Scientist: What surface does this nanobody cover on its target, a DUF5615 domain-containing protein from Clostridia?

Colleague: A mostly helical patch, with neighboring strand and loop residues, where greasy side chains lie among charged ones. The structures and outcomes we discuss are computed, with designs judged at the binding interface, and none is measured.

Scientist: The target sequence is: MNFVADESVDRDIVIAIRSSGHMVTYVAEMEPGITDEVVLNLANKLQAVLITSDKDFGEIVFRQGRVAAGVVLVRLMALSQETKARLVAGELNKHLDELRGAFSVITRNRLRIRKMR

The starting nanobody, numbered sequentially rather than by an antibody scheme, is: QVQLQESGGGLVQAGGSLRLSCAASGRTIENQIIGWFRQAPGKEREFVAAVIVIIGYTYYADSVKGRFTISRDNAKNTVFLQMNSLKPEDTAVYYCAGRELRGNPRREEFYAYWGKGTQVTVSS

Folding the sequences together gives this model.
Amino acid sequence: MNFVADESVDRDIVIAIRSSGHMVTYVAEMEPGITDEVVLNLANKLQAVLITSDKDFGEIVFRQGRVAAGVVLVRLMALSQETKARLVAGELNKHLDELRGAFSVITRNRLRIRKMR
Amino acid sequence: QVQLQESGGGLVQAGGSLRLSCAASGRTIENQIIGWFRQAPGKEREFVAAVIVIIGYTYYADSVKGRFTISRDNAKNTVFLQMNSLKPEDTAVYYCAGRELRGNPRREEFYAYWGKGTQVTVSS
């Protein structure tokens, strides 16, 4: 599956998703100064699910329908980078068929999914 | 496999212009980063320009910014480098290179496949 991860996503999370065999375009490694508008354009042109840890950005993007393929919001605070990476990769792989067109929130206890109407 | 072929090099007087082409075969480059690098005799190969093909987002080395323009034609599976206001220090072999959407477009070690190069010579 194709993902776009914005600058808010930890590198270890990106590495873990890539190790599961997914394509992740990680804007933090490409260049500083990539705007939110460029991130959204990239996600839509690639038909990729947006991954973000920025709650406000994720909610606004989903509410406004800015990313057709769906949004994954990562809300994993107070965990080691290794544990975060393992949990995110695990939840994405477990629910892969449910991510498209959805707003999915990953917390310590579960993946919560809401479809765009 | 993607194969890249540069064309459009040659001899030009200082102040002149050239347009290089990077034609891809094997598969589409739409989901690729395509970059241009150059190597002058006795020097390290250096970054010139790159494009995230699918969205047209561009990168330029400071030394060419404002003089060179990278563009794409997805229908022809081709990336172009328009070089204006050429200077003798632009003399080099120019290479195009590509990779999937991963890594820093300015760093040559992140590019997975390379063309054979085309000579550009700018006379004073």

The first round is Arg102Ile, in CDR3. What does it do?

Colleague: The binder's Arg102 rests against the target's Arg18, despite their like charges. The substitution is predicted to be neutral and is not kept. Isoleucine still lies against Arg18, so packing may matter more here than charge.

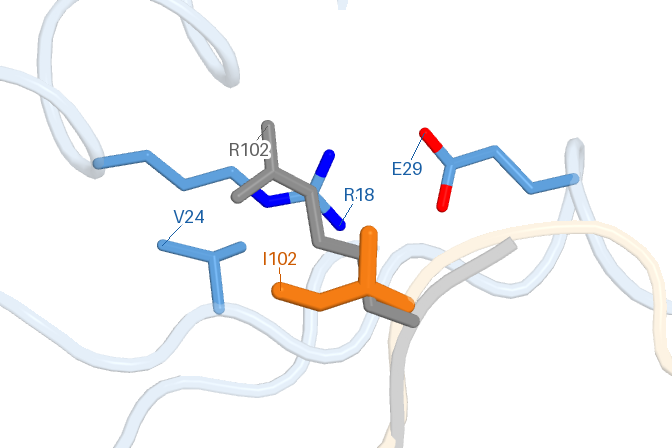
Arg102Ile near the target's Arg18, Val24 and Glu29, with the old side chain gray, the new one orange and target residues blue. The close-ups each come from a single predicted structure, whose polar contacts are dashed; only those that persist from model to model count as bonds in the text.

Scientist: And Tyr57Arg, in CDR2?

Colleague: Tyr57 covers the target's Val38. The variant is a much poorer predicted binder, with no reliable placement on the target. A charged, flexible side chain probably replaces a ring poorly over this hydrophobic spot.

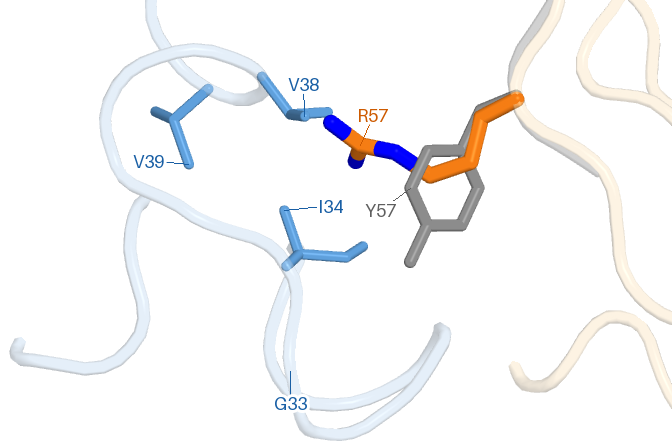
Tyr57Arg overlaid on the earlier pose, near the target's Ile34 and Val38.

Scientist: What about Ile54Val in the same loop?

Colleague: Ile54 leans on the target's Lys45 and Leu46. The prediction is essentially unchanged, so isoleucine stays. Valine keeps both contacts, suggesting the extra carbon contributes little.

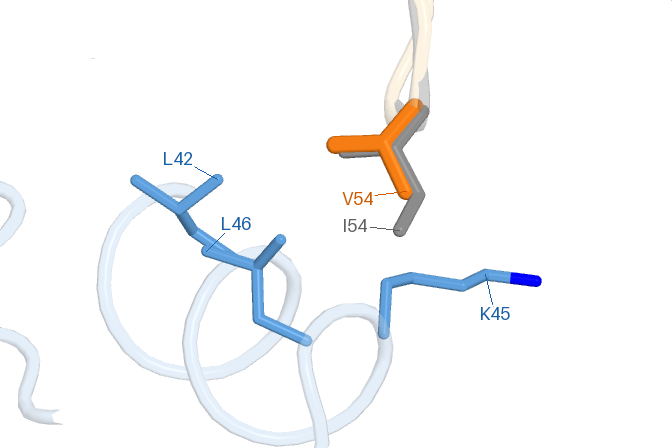
Ile54Val beside the target's Leu42, Lys45 and Leu46.

Scientist: How does Asn104Ser + Arg106Ser fare?

Colleague: In CDR3, Asn104 grazes the target's Glu29 and Met30, while Arg106 forms a salt bridge with its Glu31. The pair comes out behind in the prediction. Ser104 only brushes Glu29, Ser106 makes no lasting contact, and the binder's Tyr59 meets Met30 as its Leu101 leaves it. Losing the bridge may hurt, but neither substitution is isolated.

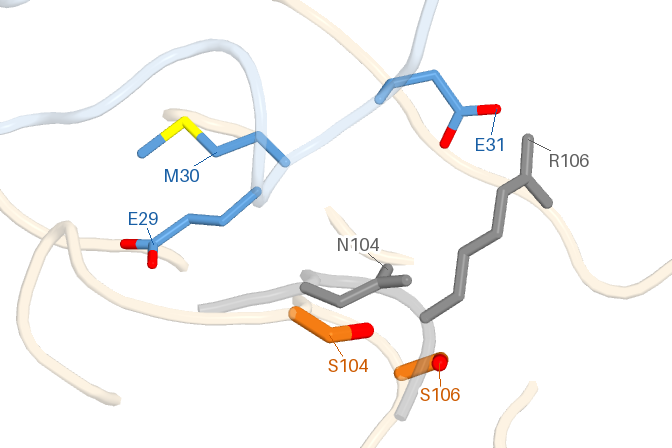
Asn104Ser + Arg106Ser near the target's Glu29, Met30 and Glu31.

Scientist: Back in CDR2, what happens with Ile55Met?

Colleague: Ile55 nestles against the target's Asn41, Leu42 and Lys45. The modelled interface deteriorates sharply, and the binder's position becomes uncertain. Methionine is also hydrophobic, so isoleucine's compact, branched shape may be what suits this helix.

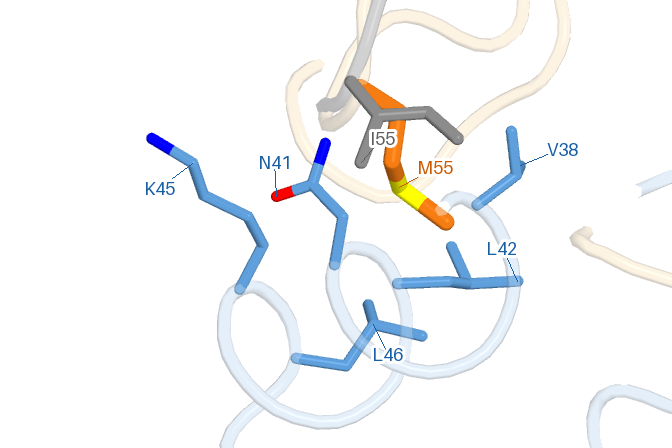
Ile55Met overlaid on the earlier pose, near the target's Asn41, Leu42 and Lys45.

Scientist: And Ile54Phe + Ile55Leu?

Colleague: Together these isoleucines cover the target's Asn41, Leu42, Lys45 and Leu46. The pair is predicted to destabilize the complex greatly, leaving no trustworthy arrangement. The ring may be too bulky, leucine may branch in an awkward place, or both.

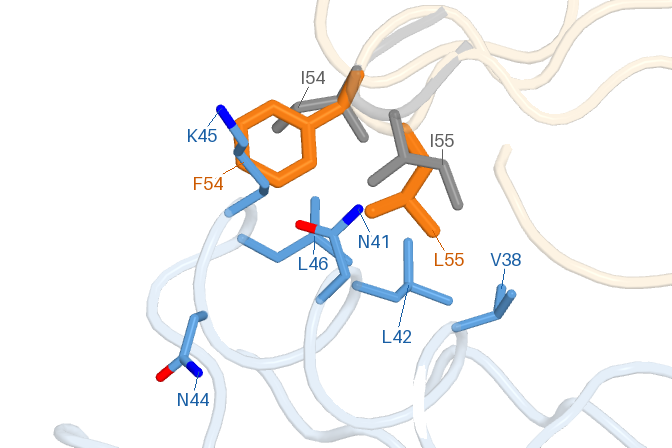
Ile54Phe + Ile55Leu overlaid on the earlier pose, near the target's Asn41, Leu42, Lys45 and Leu46.

Scientist: What does Gly103Asp do in CDR3?

Colleague: Gly103 hydrogen-bonds through its backbone to the target's Glu29. The modelled interface improves, and this becomes the running best. Aspartate keeps that bond, though it brings negative charge near Glu29. The binder's Ile52 now meets the target's Met30, Tyr57 reaches Glu31, and Tyr59 bonds to Met30's backbone, while Leu101 loses Met30. The gain plausibly comes from this resettling of CDR2.

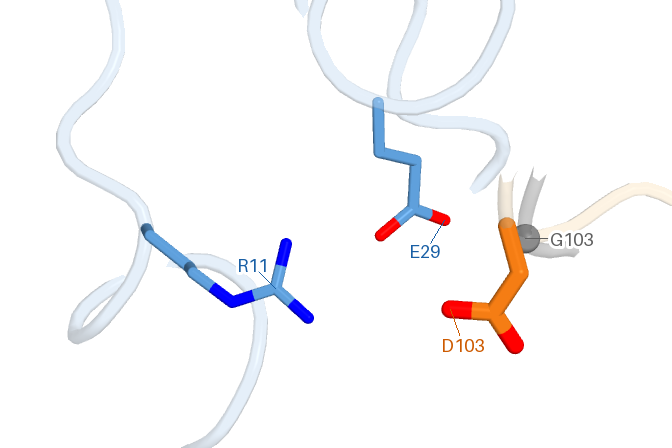
Gly103Asp near the target's Arg11 and Glu29.

Scientist: With Asp103 in place, what about Arg102Asn?

Colleague: Arg102 still lies against the target's Arg18. This variant falls far behind in the prediction. Asparagine only skims Arg18 and Glu29, and the binder's Asp103 now presses against Glu29. Since isoleucine is tolerated in the earlier background, the likely problem is lost nonpolar surface rather than lost charge.

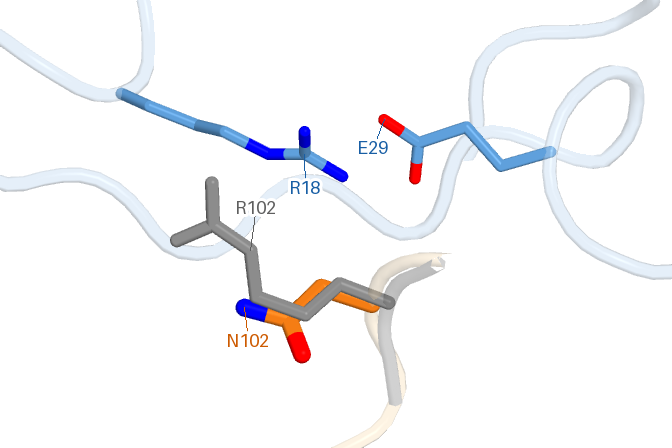
Arg102Asn near the target's Arg18 and Glu29.

Scientist: And Glu100Phe, also in CDR3?

Colleague: Glu100 makes only glancing contact with the target's Met23. The substitution is predicted to be strongly deleterious, with no dependable docking. So faint a contact doesn't explain this; perhaps the ring disturbs the loop's shape.

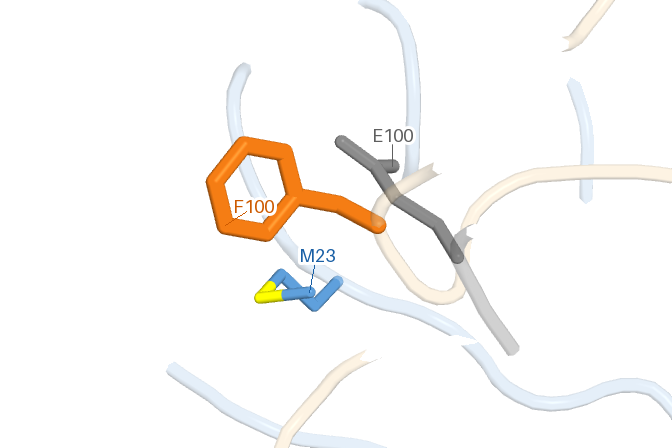
Glu100Phe near the target's Met23.

Scientist: How about Ile33Gln + Arg106Asn?

Colleague: Ile33, in CDR1, touches the target's Met30, and Arg106 pairs with its Glu31. This is a far poorer predicted binder, and the model cannot place it with confidence. The pair gives up both a greasy side chain and a positive charge, and either could be responsible.

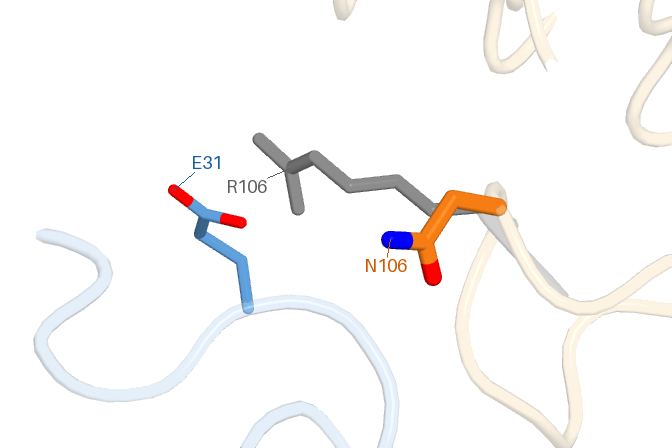
Arg106Asn, one substitution of the pair, overlaid on the earlier pose near the target's Glu31.

Scientist: What comes of Arg99Met?

Colleague: Arg99, in CDR3, has no persistent contact with the target. The substitution is predicted to be beneficial and joins Asp103 in the running best. Methionine makes no steady contact either, and both the Asp103 backbone bond to the target's Glu29 and the Arg106 bridge to its Glu31 disappear. The contacts don't explain the gain, which might arise within the loop.

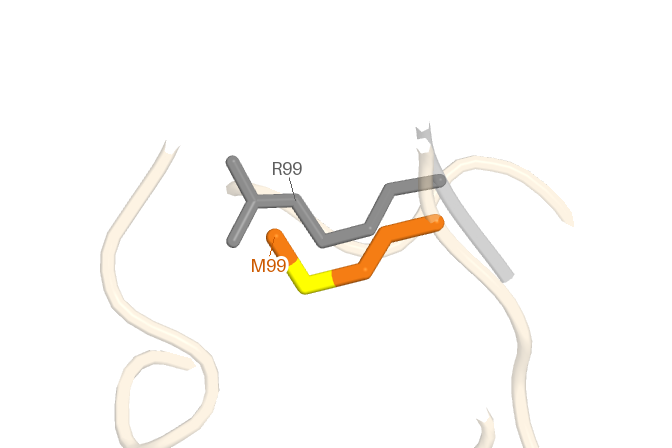
Arg99Met, with no target residue close enough to be drawn.

Scientist: And Leu101Ile, further along that loop?

Colleague: Leu101 sits against the target's Leu46. The modelled interface deteriorates, so leucine stays. Isoleucine touches Met30 and makes a backbone hydrogen bond to the target's Thr25, but lets go of Leu46. That hydrophobic contact seems worth more than its replacements.

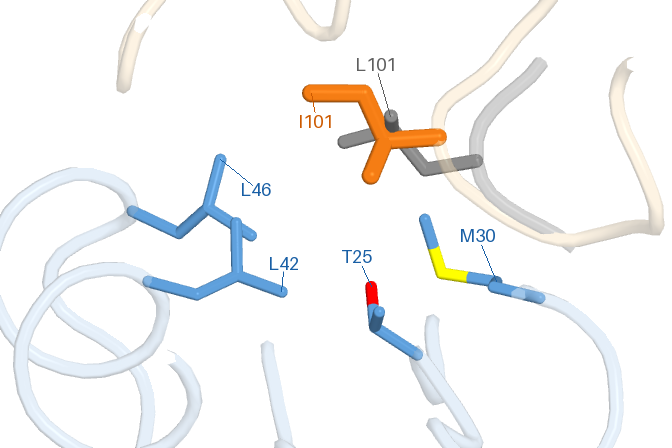
Leu101Ile among the target's Thr25, Met30, Leu42 and Leu46.

Scientist: What does Ile52Lys do in CDR2?

Colleague: Ile52 rests on the target's Met30. Lysine is predicted to destabilize the complex severely, and no convincing binding mode emerges. Placing a charge against methionine, away from water, is probably costly.

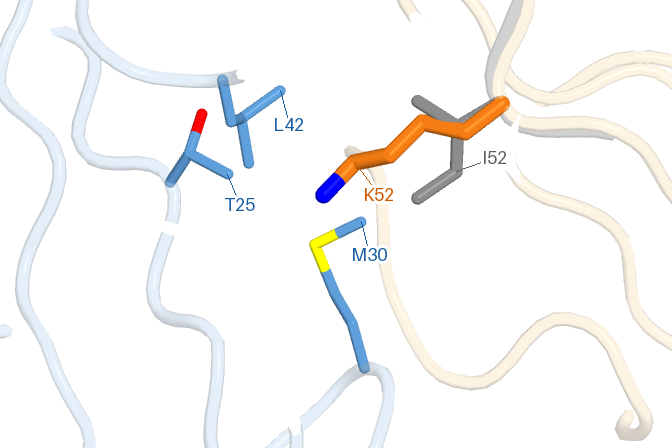
Ile52Lys overlaid on the earlier pose, near the target's Thr25, Met30 and Leu42.

Scientist: And Tyr59Leu + Asp103Gly?

Colleague: Tyr59, in CDR2, bonds to the backbone of the target's Met30 and lies against Glu31, while Asp103 sits near the like-charged Glu29. The pair comes out ahead in the prediction and is carried forward. Leucine keeps the Glu31 contact without the hydrogen bond. Gly103 regains its backbone bond to Glu29, Asn104 loses one to that residue, and the Arg106 bridge returns. Relieved repulsion may help, but aspartate is favored in the earlier background, and neither substitution can take sole credit.

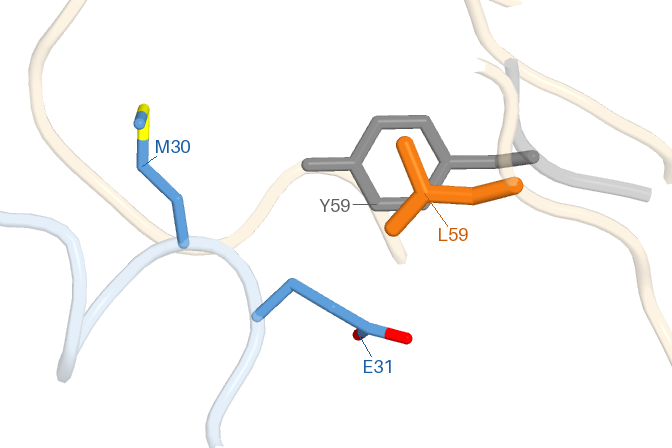
Tyr59Leu, one substitution of the pair, beside the target's Met30 and Glu31.

Scientist: What about Pro105Tyr, in CDR3?

Colleague: Pro105 lies against the target's Met30. The variant is a poorer predicted binder and is dropped. Tyrosine keeps Met30 and adds packing and a hydrogen bond with Glu31, so the contacts don't account for the decline. Proline's stiffness may help shape the loop.

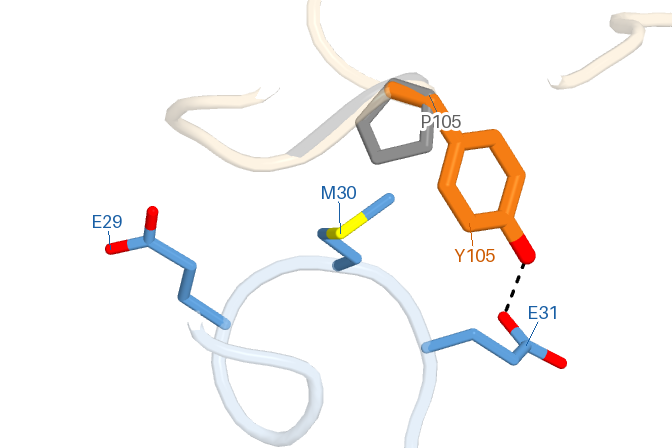
Pro105Tyr near the target's Glu29, Met30 and Glu31.

Scientist: Which design is best overall?

Colleague: The one carrying Tyr59Leu + Arg99Met, with position 103 back to glycine. It is a much better predicted binder than the start, and its interface is modelled with confidence.

Its sequence is: QVQLQESGGGLVQAGGSLRLSCAASGRTIENQIIGWFRQAPGKEREFVAAVIVIIGYTLYADSVKGRFTISRDNAKNTVFLQMNSLKPEDTAVYYCAGMELRGNPRREEFYAYWGKGTQVTVSS

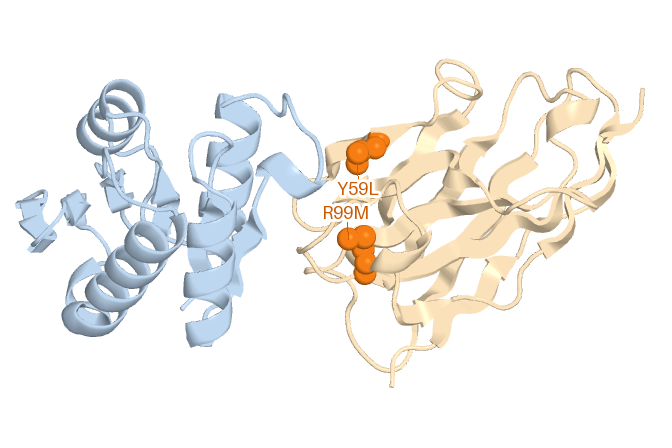
The final complex, with the target pale blue, the binder pale orange and side chains that differ from the start as orange spheres.

Scientist: So what does this target want from a binder?

Colleague: The predictions favor hydrophobic side chains of particular shapes. In CDR2, that means Ile52 on the target's Met30, isoleucine or valine at 54 against Lys45 and Leu46, Ile55 against Asn41, Leu42 and Lys45, and Tyr57 across Glu31, Ile34 and Val38. Leu59 beside Glu31 is favored together with Gly103.

In CDR3, they favor Leu101 on the target's Leu46, arginine or isoleucine at 102 against Arg18, and Pro105 on Met30, with Met99 helping indirectly. The Gly103 backbone bond to Glu29 and the Arg106 bridge to Glu31 complete the interface, though neither appears indispensable.

The predictions argue against positive charge at binder positions 52 and 57, methionine at 55, asparagine at 102 and aromatic rings at 100 and 105. Here, extra hydrogen bonds do not guarantee a better predicted binder.